# Shaping an antibody against a bacterial four-helix bundle

The target is a bacterial protein that folds into a bundle of four helices. The site is a patch of helical surface and an adjoining loop, mixing hydrophobic and charged side chains.

Target sequence: MDFRDLDVWNLSMDLVEDVYKVTKALPKSEMFGLIDQMRRASISIPSNIAEGNGRQHSREYINFLYIALGSLLELITQTELARRLDYISSEQSLLITEKCTTINKMLRALIRAIKKDRVR

The binder is an antibody Fv, with this starting sequence: VH: QVQLVQSGAEVKKPGSSVKVSCKASGGFSRINPISWVRQAPGQGLEWMGGIIPLFDETNYAQKFQGRVTITADESSAYMELSSLRSEDTAVYYCATLDNRVPGSSFHYWGQGTLVTVSS VL: DIQMTQSPSTLSASVGDRVTITCRASQNVYSYLAWYQQKPGKAPNLLIYKATSLQTGVPSRFSGSGSGTEFTLTISSLQPDDLATYYCQQFFKNLTFGQGTKVEVK

Predicted starting complex, target first:
Amino acid sequence: MDFRDLDVWNLSMDLVEDVYKVTKALPKSEMFGLIDQMRRASISIPSNIAEGNGRQHSREYINFLYIALGSLLELITQTELARRLDYISSEQSLLITEKCTTINKMLRALIRAIKKDRVR
Amino acid sequence: QVQLVQSGAEVKKPGSSVKVSCKASGGFSRINPISWVRQAPGQGLEWMGGIIPLFDETNYAQKFQGRVTITADESSAYMELSSLRSEDTAVYYCATLDNRVPGSSFHYWGQGTLVTVSS
Amino acid sequence: DIQMTQSPSTLSASVGDRVTITCRASQNVYSYLAWYQQKPGKAPNLLIYKATSLQTGVPSRFSGSGSGTEFTLTISSLQPDDLATYYCQQFFKNLTFGQGTKVEVK
Repeated sequence: MDFRDLDVWNLSMDLVEDVYKVTKALPKSEMFGLIDQMRRASISIPSNIAEGNGRQHSREYINFLYIALGSLLELITQTELARRLDYISSEQSLLITEKCTTINKMLRALIRAIKKDRVR
Repeated sequence: QVQLVQSGAEVKKPGSSVKVSCKASGGFSRINPISWVRQAPGQGLEWMGGIIPLFDETNYAQKFQGRVTITADESSAYMELSSLRSEDTAVYYCATLDNRVPGSSFHYWGQGTLVTVSS
Repeated sequence: DIQMTQSPSTLSASVGDRVTITCRASQNVYSYLAWYQQKPGKAPNLLIYKATSLQTGVPSRFSGSGSGTEFTLTISSLQPDDLATYYCQQFFKNLTFGQGTKVEVK
């Protein structure tokens, strides 16, 4: 199955686009801080989904999906920090965190599905 | 693995400009920050500024604002420092990070370029 | 700018000693802190990123701890190869380095 057919991968790609748009408004002093770190965390999500999907063994696939979950949590934290520092609006924060919540549910569902296939 | 190779040492007169280049094996990632750091003889490390190539986003340390210009193309980054003074004598480094490691810091450094400013 | 203050400025220790270098930020930098080692005539070498993460290829005797405004680099058993100058650097707002800590034998 091609990772480009996965809803979670496609939504994660949309999340990357949102993060790049939002981080353009952050002050230049954050160039190596929140701007860079949020962009990296966002890219890591679809990247690890795709890499896990390409692995021969289900255990490796699951491990990459947990790495994607870790990056998702990092992005949520960084987004809340940007909001608390008044760099982004509550609306911009919700744009990112609502997608993160949906992706979290999708990743966990995918992990459960993979574990079920291993048992059968 | 990224190798950063910088241009050679330079001797300059006060009031002139210097442009140091930094070439990455396989080119620079458009999303990765490239930073310039200098070190005067016997002194610590001092950040000068950096660029994220994707949107030509630049930021300079206050001390160098107005004298430094940082640019990049797909294979190289450049730092130009104008109105040179004797206190600008230093080794100048370029640095970038590993784009595969979230939260990473400057892992890849050039070999350094000595710029000597003397009359 | 966020000032980064290292202590001590110079540290003299014997091979095998536990070495601790501290770094204090003038304001909260969260976990956006790196540690570098620099030997004479060489570029800095990344040891620790994100305050506590050990860079690939760095010996396990190196560790980083702390968050917010107080950070520590620890060398659990000093080796001759560890004689160098160490710098902390924050990445939260612009980039600033500490002034450095020179580690010497005895």

Numbering runs sequentially along each chain rather than by an antibody scheme, and binder residues are marked heavy or light. All structures and binding effects here come from computation, not measurement. Each mutant is compared with the parent, the best design so far.

## Mutant 1

Can heavy L97V with heavy N99H out-bind the starting design? Yes, it is predicted to. In CDR-H3, the smaller heavy V97 still rests against target R40, while heavy H99 gives up the asparagine's faint touch there. Elsewhere, heavy T58 gains a backbone hydrogen bond to target K28 and heavy S104 bonds to target R40, though heavy S35 and F106 leave target F32. The benefit may come from the loops settling differently. This mutant becomes the parent.

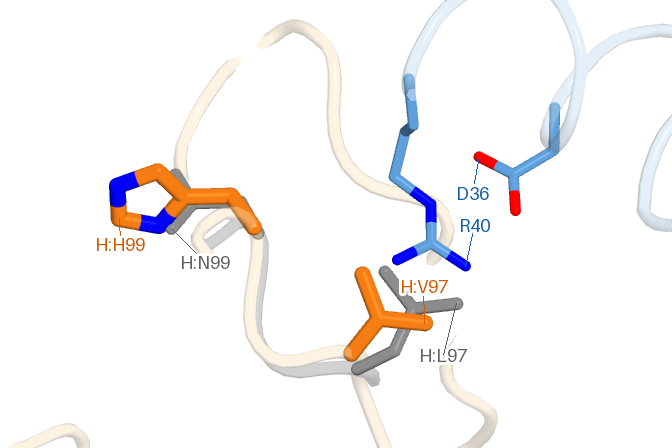
Heavy L97V and N99H near target D36 and R40, with old side chains gray, new ones orange and target residues blue. Throughout, dashed lines are the polar contacts of just the one model drawn; the discussion ignores those that don't recur across predictions.

## Mutant 2

Does heavy P33H with light Y32W raise, lower or preserve predicted binding? It lowers it sharply. Heavy H33 in CDR-H1 keeps the proline's contact with target F32 and hydrogen-bonds to target D36. Light W32 in CDR-L1 extends the tyrosine's reach from target L34 and Q37 to G33 and Q78. But heavy L54 and F55 lose target Y20 and K24, so the added bulk may unseat CDR-H2.

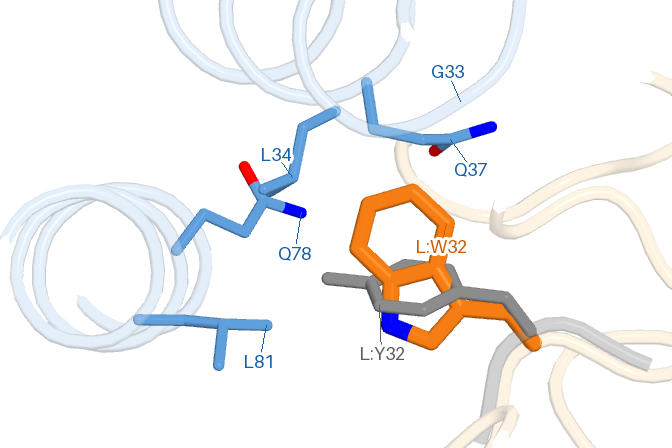
Light Y32W among target G33, L34, Q37, Q78 and L81.

## Mutant 3

Is the mutant with heavy E57A and T58S plus light Y30F and F91W a stronger binder? No, it is predicted to be far weaker, and no reliable complex emerges. In the parent, heavy E57 forms a salt bridge with target R39, which alanine cannot make. Heavy T58 bonds to target K28, and light Y30 and F91 lie against target L81 and Q37. The missing charge is one plausible cause among several.

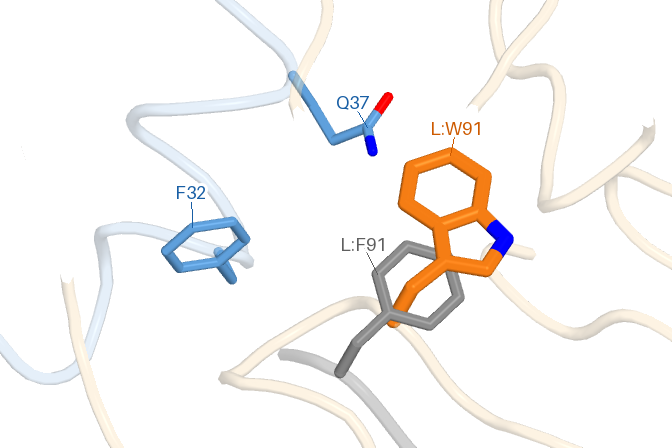
Light F91W beside target F32 and Q37.

## Mutant 4

Can heavy V101I with light N94D out-bind the parent? No, the prediction falls far short. Both positions keep their backbone hydrogen bonds, heavy I101 to target R40 and light D94 to target S29. However, heavy P102 slips off target S44 and heavy F55 off target K24. The larger isoleucine may nudge CDR-H3, though its effect is not isolated.

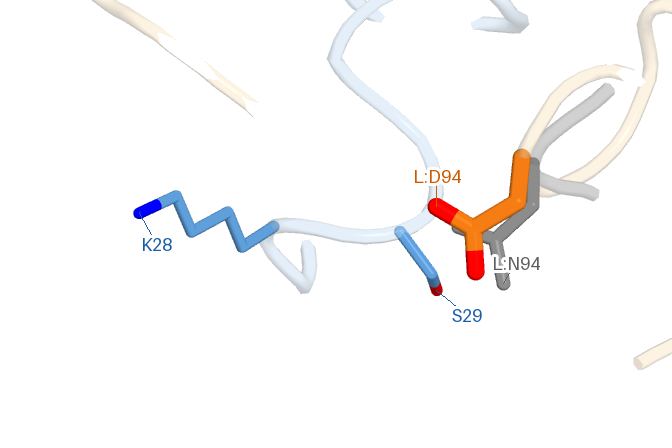
Light N94D beside target K28 and S29.

## Mutant 5

What do heavy P102A and G103S, with light F91I and F92L, do to predicted binding? They lower it greatly, leaving the binder's placement uncertain. The parent's heavy P102 sits on target S44, heavy G103 grazes target Q37 and R40, and light F91 and F92 cover target Q37 and L85. Replacing proline and glycine may reshape CDR-H3 just as CDR-L3 loses its broad rings.

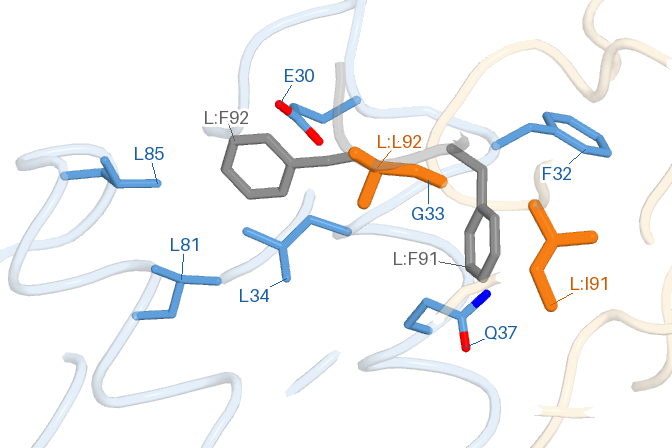
Light F92L and F91I near target F32, L34, Q37 and L85.

## Mutant 6

Do light S31G, S53T, F91R and N94D make a stronger binder? Yes, stronger by prediction. Light positions 31 and 53 have no steady target contact before or after, and light D94 holds target S29 as the asparagine did.

Light R91 keeps the phenylalanine's packing on target Q37, and adds a salt bridge to target D36 and hydrogen bonds to the backbone of target F32 and G33. Arginine plausibly suits this polar spot despite the nearby positive charge of target R40, but cannot take sole credit. All four mutations enter the parent.

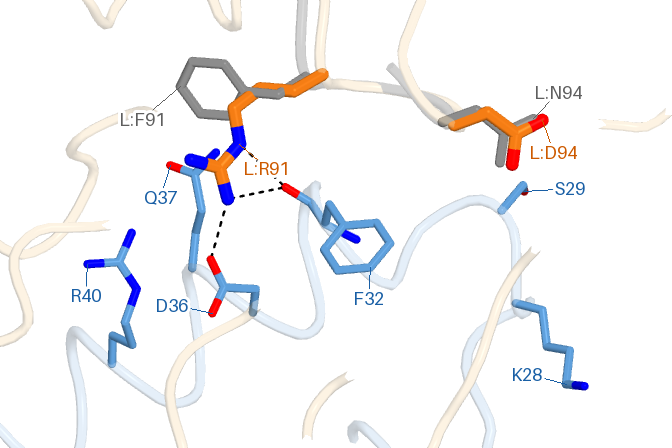
Light F91R and N94D near target S29, F32, D36, Q37 and R40.

## Mutant 7

Can heavy P33R, N59S and V101Y with light K93F beat the parent? No, this mutant is predicted to bind far worse, with no dependable pose. In the parent, heavy P33 nestles against target F32 and D36, heavy N59 bonds to the backbone of target K28, heavy V101 bonds to target R40, and light K93 touches target S29. Arginine and the new rings may crowd these sites, while serine may be too short.

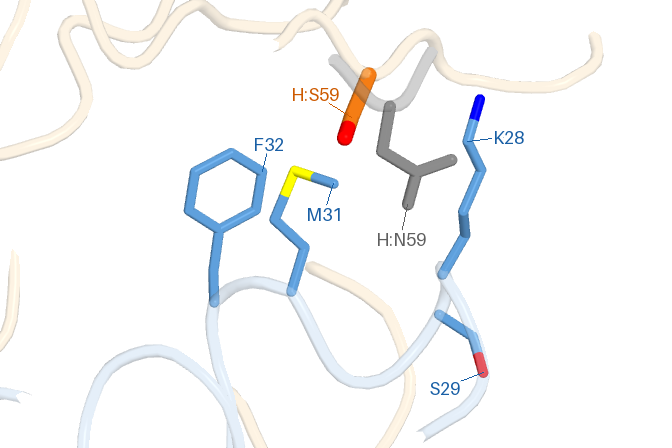
Heavy N59S, overlaid on the parent's pose, near target K28, S29, M31 and F32.

## Mutant 8

Do heavy P33K and G103Y with light K93S and D94T raise, lower or preserve predicted binding? They lower it steeply, and the modelled docking is unreliable. Lysine replaces the compact proline against target F32, and tyrosine needs room where glycine only brushes target Q37, R40 and E74. Both light mutations alter residues that contact target S29, so the cause stays open.

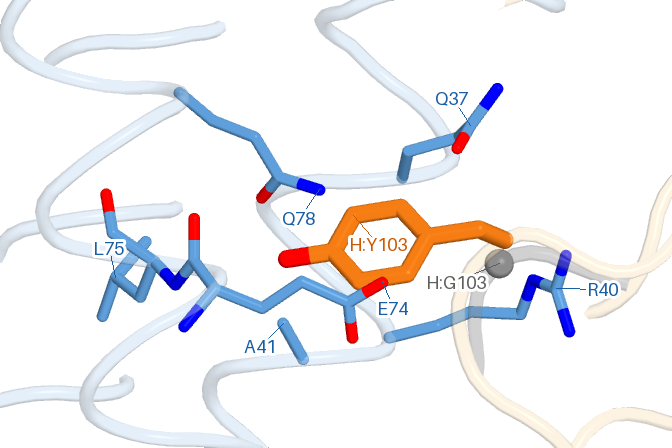
Heavy G103Y, overlaid on the parent's pose, near target Q37, R40, E74 and Q78.

## Mutant 9

Is heavy G103N with light D94S a stronger binder? No, it is predicted to be weaker. Heavy N103 makes hydrogen bonds to target E74 and Q78 that glycine lacked, and light S94 keeps the backbone bond to target S29 but stops packing there. Heavy S104 also loses its bond to target R40, and light Y32 leaves target L34. The new bonds apparently fail to repay these losses.

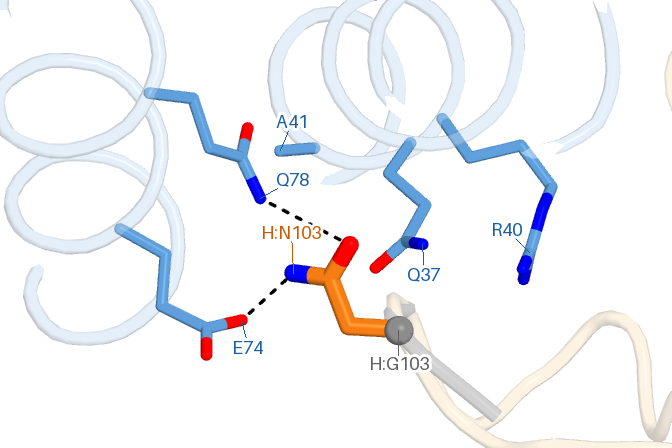
Heavy G103N near target Q37, R40, E74 and Q78.

## Mutant 10

Can heavy I51L and P102R with light F92V and L95V out-bind the parent? No, it falls far short in the prediction, which finds no trustworthy arrangement. The valines shorten side chains that cover target E30 and L85 (light F92) and target F32 (light L95). Heavy I51 only skims target F32, while heavy R102 could meet repulsion from target R40, which the proline grazes.

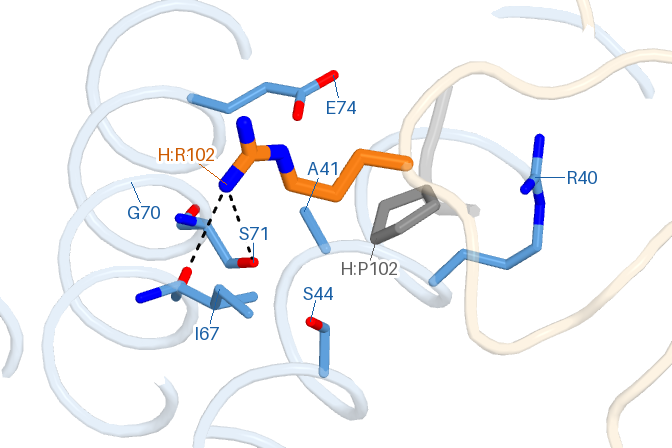
Heavy P102R near target R40, S44, S71 and E74.

## Mutant 11

Which way do heavy S105A and H107F move predicted binding? They raise it. Neither CDR-H3 position steadily touches the target, before or after. Light R91 even loses its salt bridge to target D36 and its bond to target F32, so the contacts do not explain the gain. The more hydrophobic side chains may support the loop's shape. Both pass into the parent.

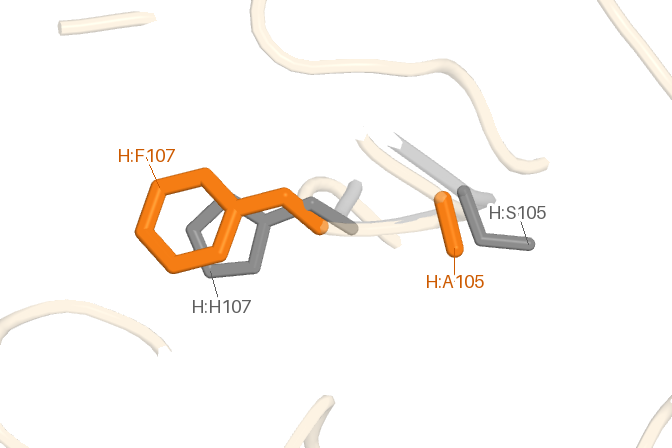
Heavy S105A and H107F, with no target residue close enough to draw.

## Mutant 12

Does heavy R30S with light Q55H give a stronger binder? No, a weaker one is predicted. These CDR-H1 and CDR-L2 positions make no lasting target contact in either form. Heavy N32 gains a hydrogen bond to target R40, and light R91 is no longer close to that like charge. Both shifts look helpful, leaving the decline unexplained.

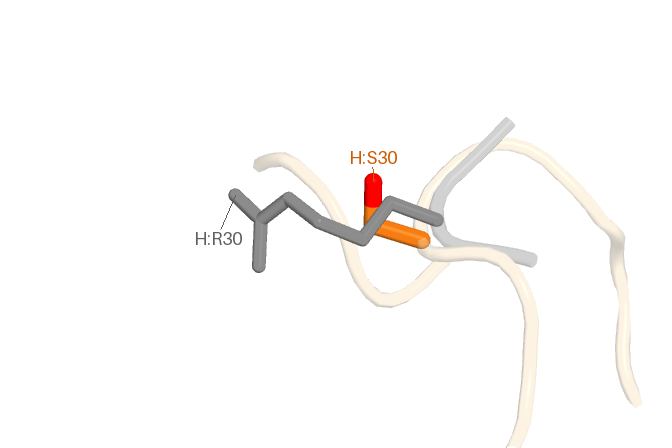
Heavy R30S, with no target residue near enough to show.

## Mutant 13

Can light Y30W with light Y32H outdo the parent? No, predicted binding falls well short. Light W30 still leans on target L81, and light H32 adds a hydrogen bond to its packing on target Q37. Meanwhile, light F92 loses target E30 and heavy F55 trades target Y20 for K24. The tyrosines may simply fit this surface better.

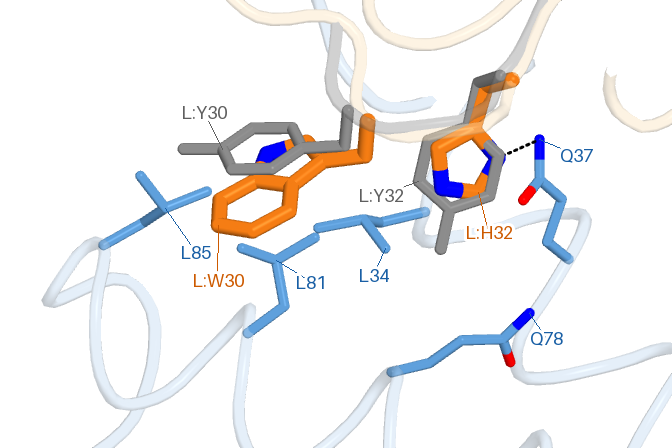
Light Y32H and Y30W near target L34, Q37, Q78, L81 and L85.

## Mutant 14

Do heavy I31W and N59K raise, lower or preserve predicted binding? They lower it substantially. Heavy W31 meets target I43 as the isoleucine did. Heavy K59 keeps packing on target K28, M31 and F32, but loses the asparagine's hydrogen bond to the K28 backbone and sets one lysine beside another. That may matter, as may heavy I52 leaving target M31.

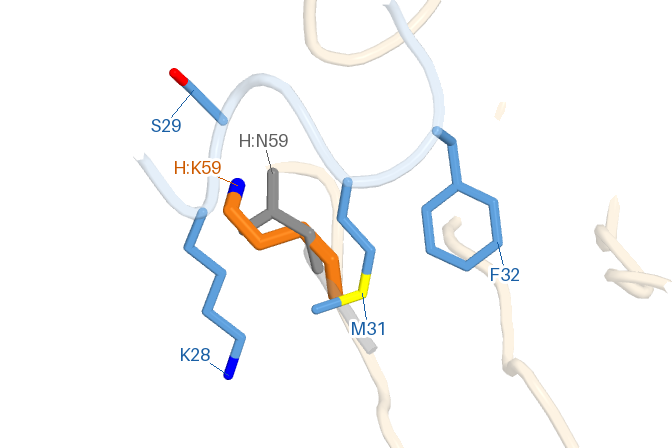
Heavy N59K beside target K28, S29, M31 and F32.

## Mutant 15

Is light Y32L with light F92H a stronger binder? No, it is expected to be much weaker. Light L32 hardly reaches target Q37, where the tyrosine packed, and light H92 only brushes target E30, L34 and L85, which the phenylalanine covered. The leucine-rich patch probably prefers a large nonpolar ring.

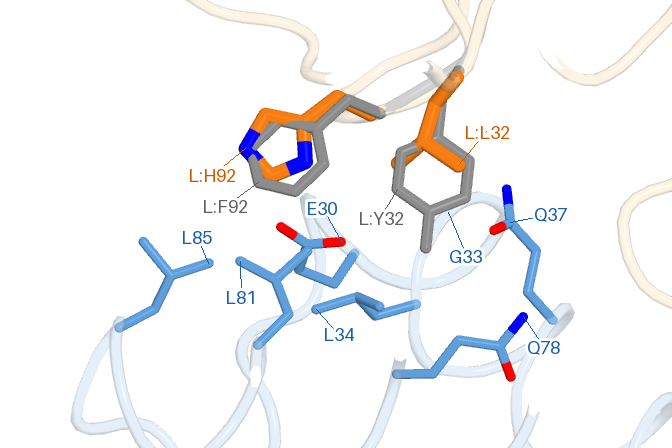
Light F92H and Y32L near target E30, L34, Q37 and L85.

## Mutant 16

Can heavy P33D, I51V, P102L and G103R out-bind the parent? No, the predicted result is far worse. Heavy R103 gains a salt bridge to target E74, heavy L102 shifts from target S44 toward A41, S71 and E74, and heavy V51 still just skims target F32. But heavy D33 puts negative charge beside target D36, and heavy E57 loses its salt bridge to target R39. Repulsion and a disturbed fit could outweigh the gains.

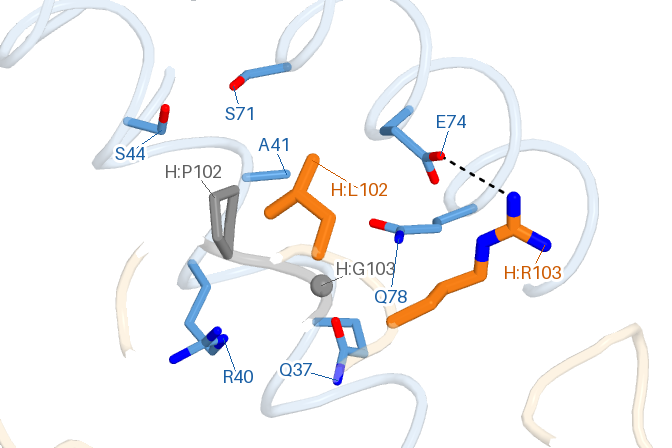
Heavy P102L and G103R near target Q37, R40, A41, S71 and E74.

## What the predictions favor

The best design is mutant 11, with a confidently modelled interface and far better predicted binding than the start. It carries heavy L97V, N99H, S105A and H107F, and light S31G, S53T, F91R and N94D.

Final sequence: VH: QVQLVQSGAEVKKPGSSVKVSCKASGGFSRINPISWVRQAPGQGLEWMGGIIPLFDETNYAQKFQGRVTITADESSAYMELSSLRSEDTAVYYCATVDHRVPGSAFFYWGQGTLVTVSS VL: DIQMTQSPSTLSASVGDRVTITCRASQNVYGYLAWYQQKPGKAPNLLIYKATTLQTGVPSRFSGSGSGTEFTLTISSLQPDDLATYYCQQRFKDLTFGQGTKVEVK

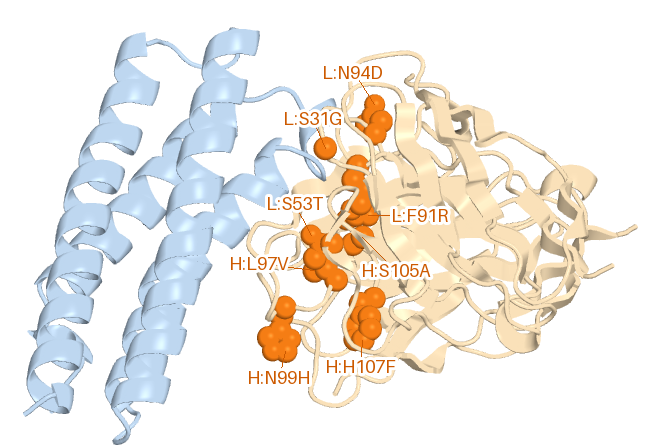
The final complex, with the target pale blue, the binder pale orange and side chains that differ from the start as orange spheres.

The predictions favor a largely hydrophobic enclosure for target M31 and F32, built from compact heavy P33 with heavy W47, heavy I52 and light L95. Aromatic rings suit the surface alongside: light F92 on target L34 and L85, light Y30 on target L81 and light Y32 on target Q37. Heavy L54 and F55 cover target Y20.

Polar partners complete the interface: acidic heavy E57 for target R39, basic light K50 for target E74, and the amide of heavy N59 for the backbone of target K28. Near target R40, the favored CDR-H3 has valines at heavy 97 and 101, followed by proline and glycine. Arginine at light 91 and aspartate at light 94 belong to the best combination, though the arginine's salt bridge does not persist.

No mutation is tested alone, so the cautions are inferences. The predictions disfavor bulk or charge at heavy 33, replacing heavy P102 or G103, swapping the rings at light 30, 32 and 92, and adding a local hydrogen bond at the expense of the surrounding fit.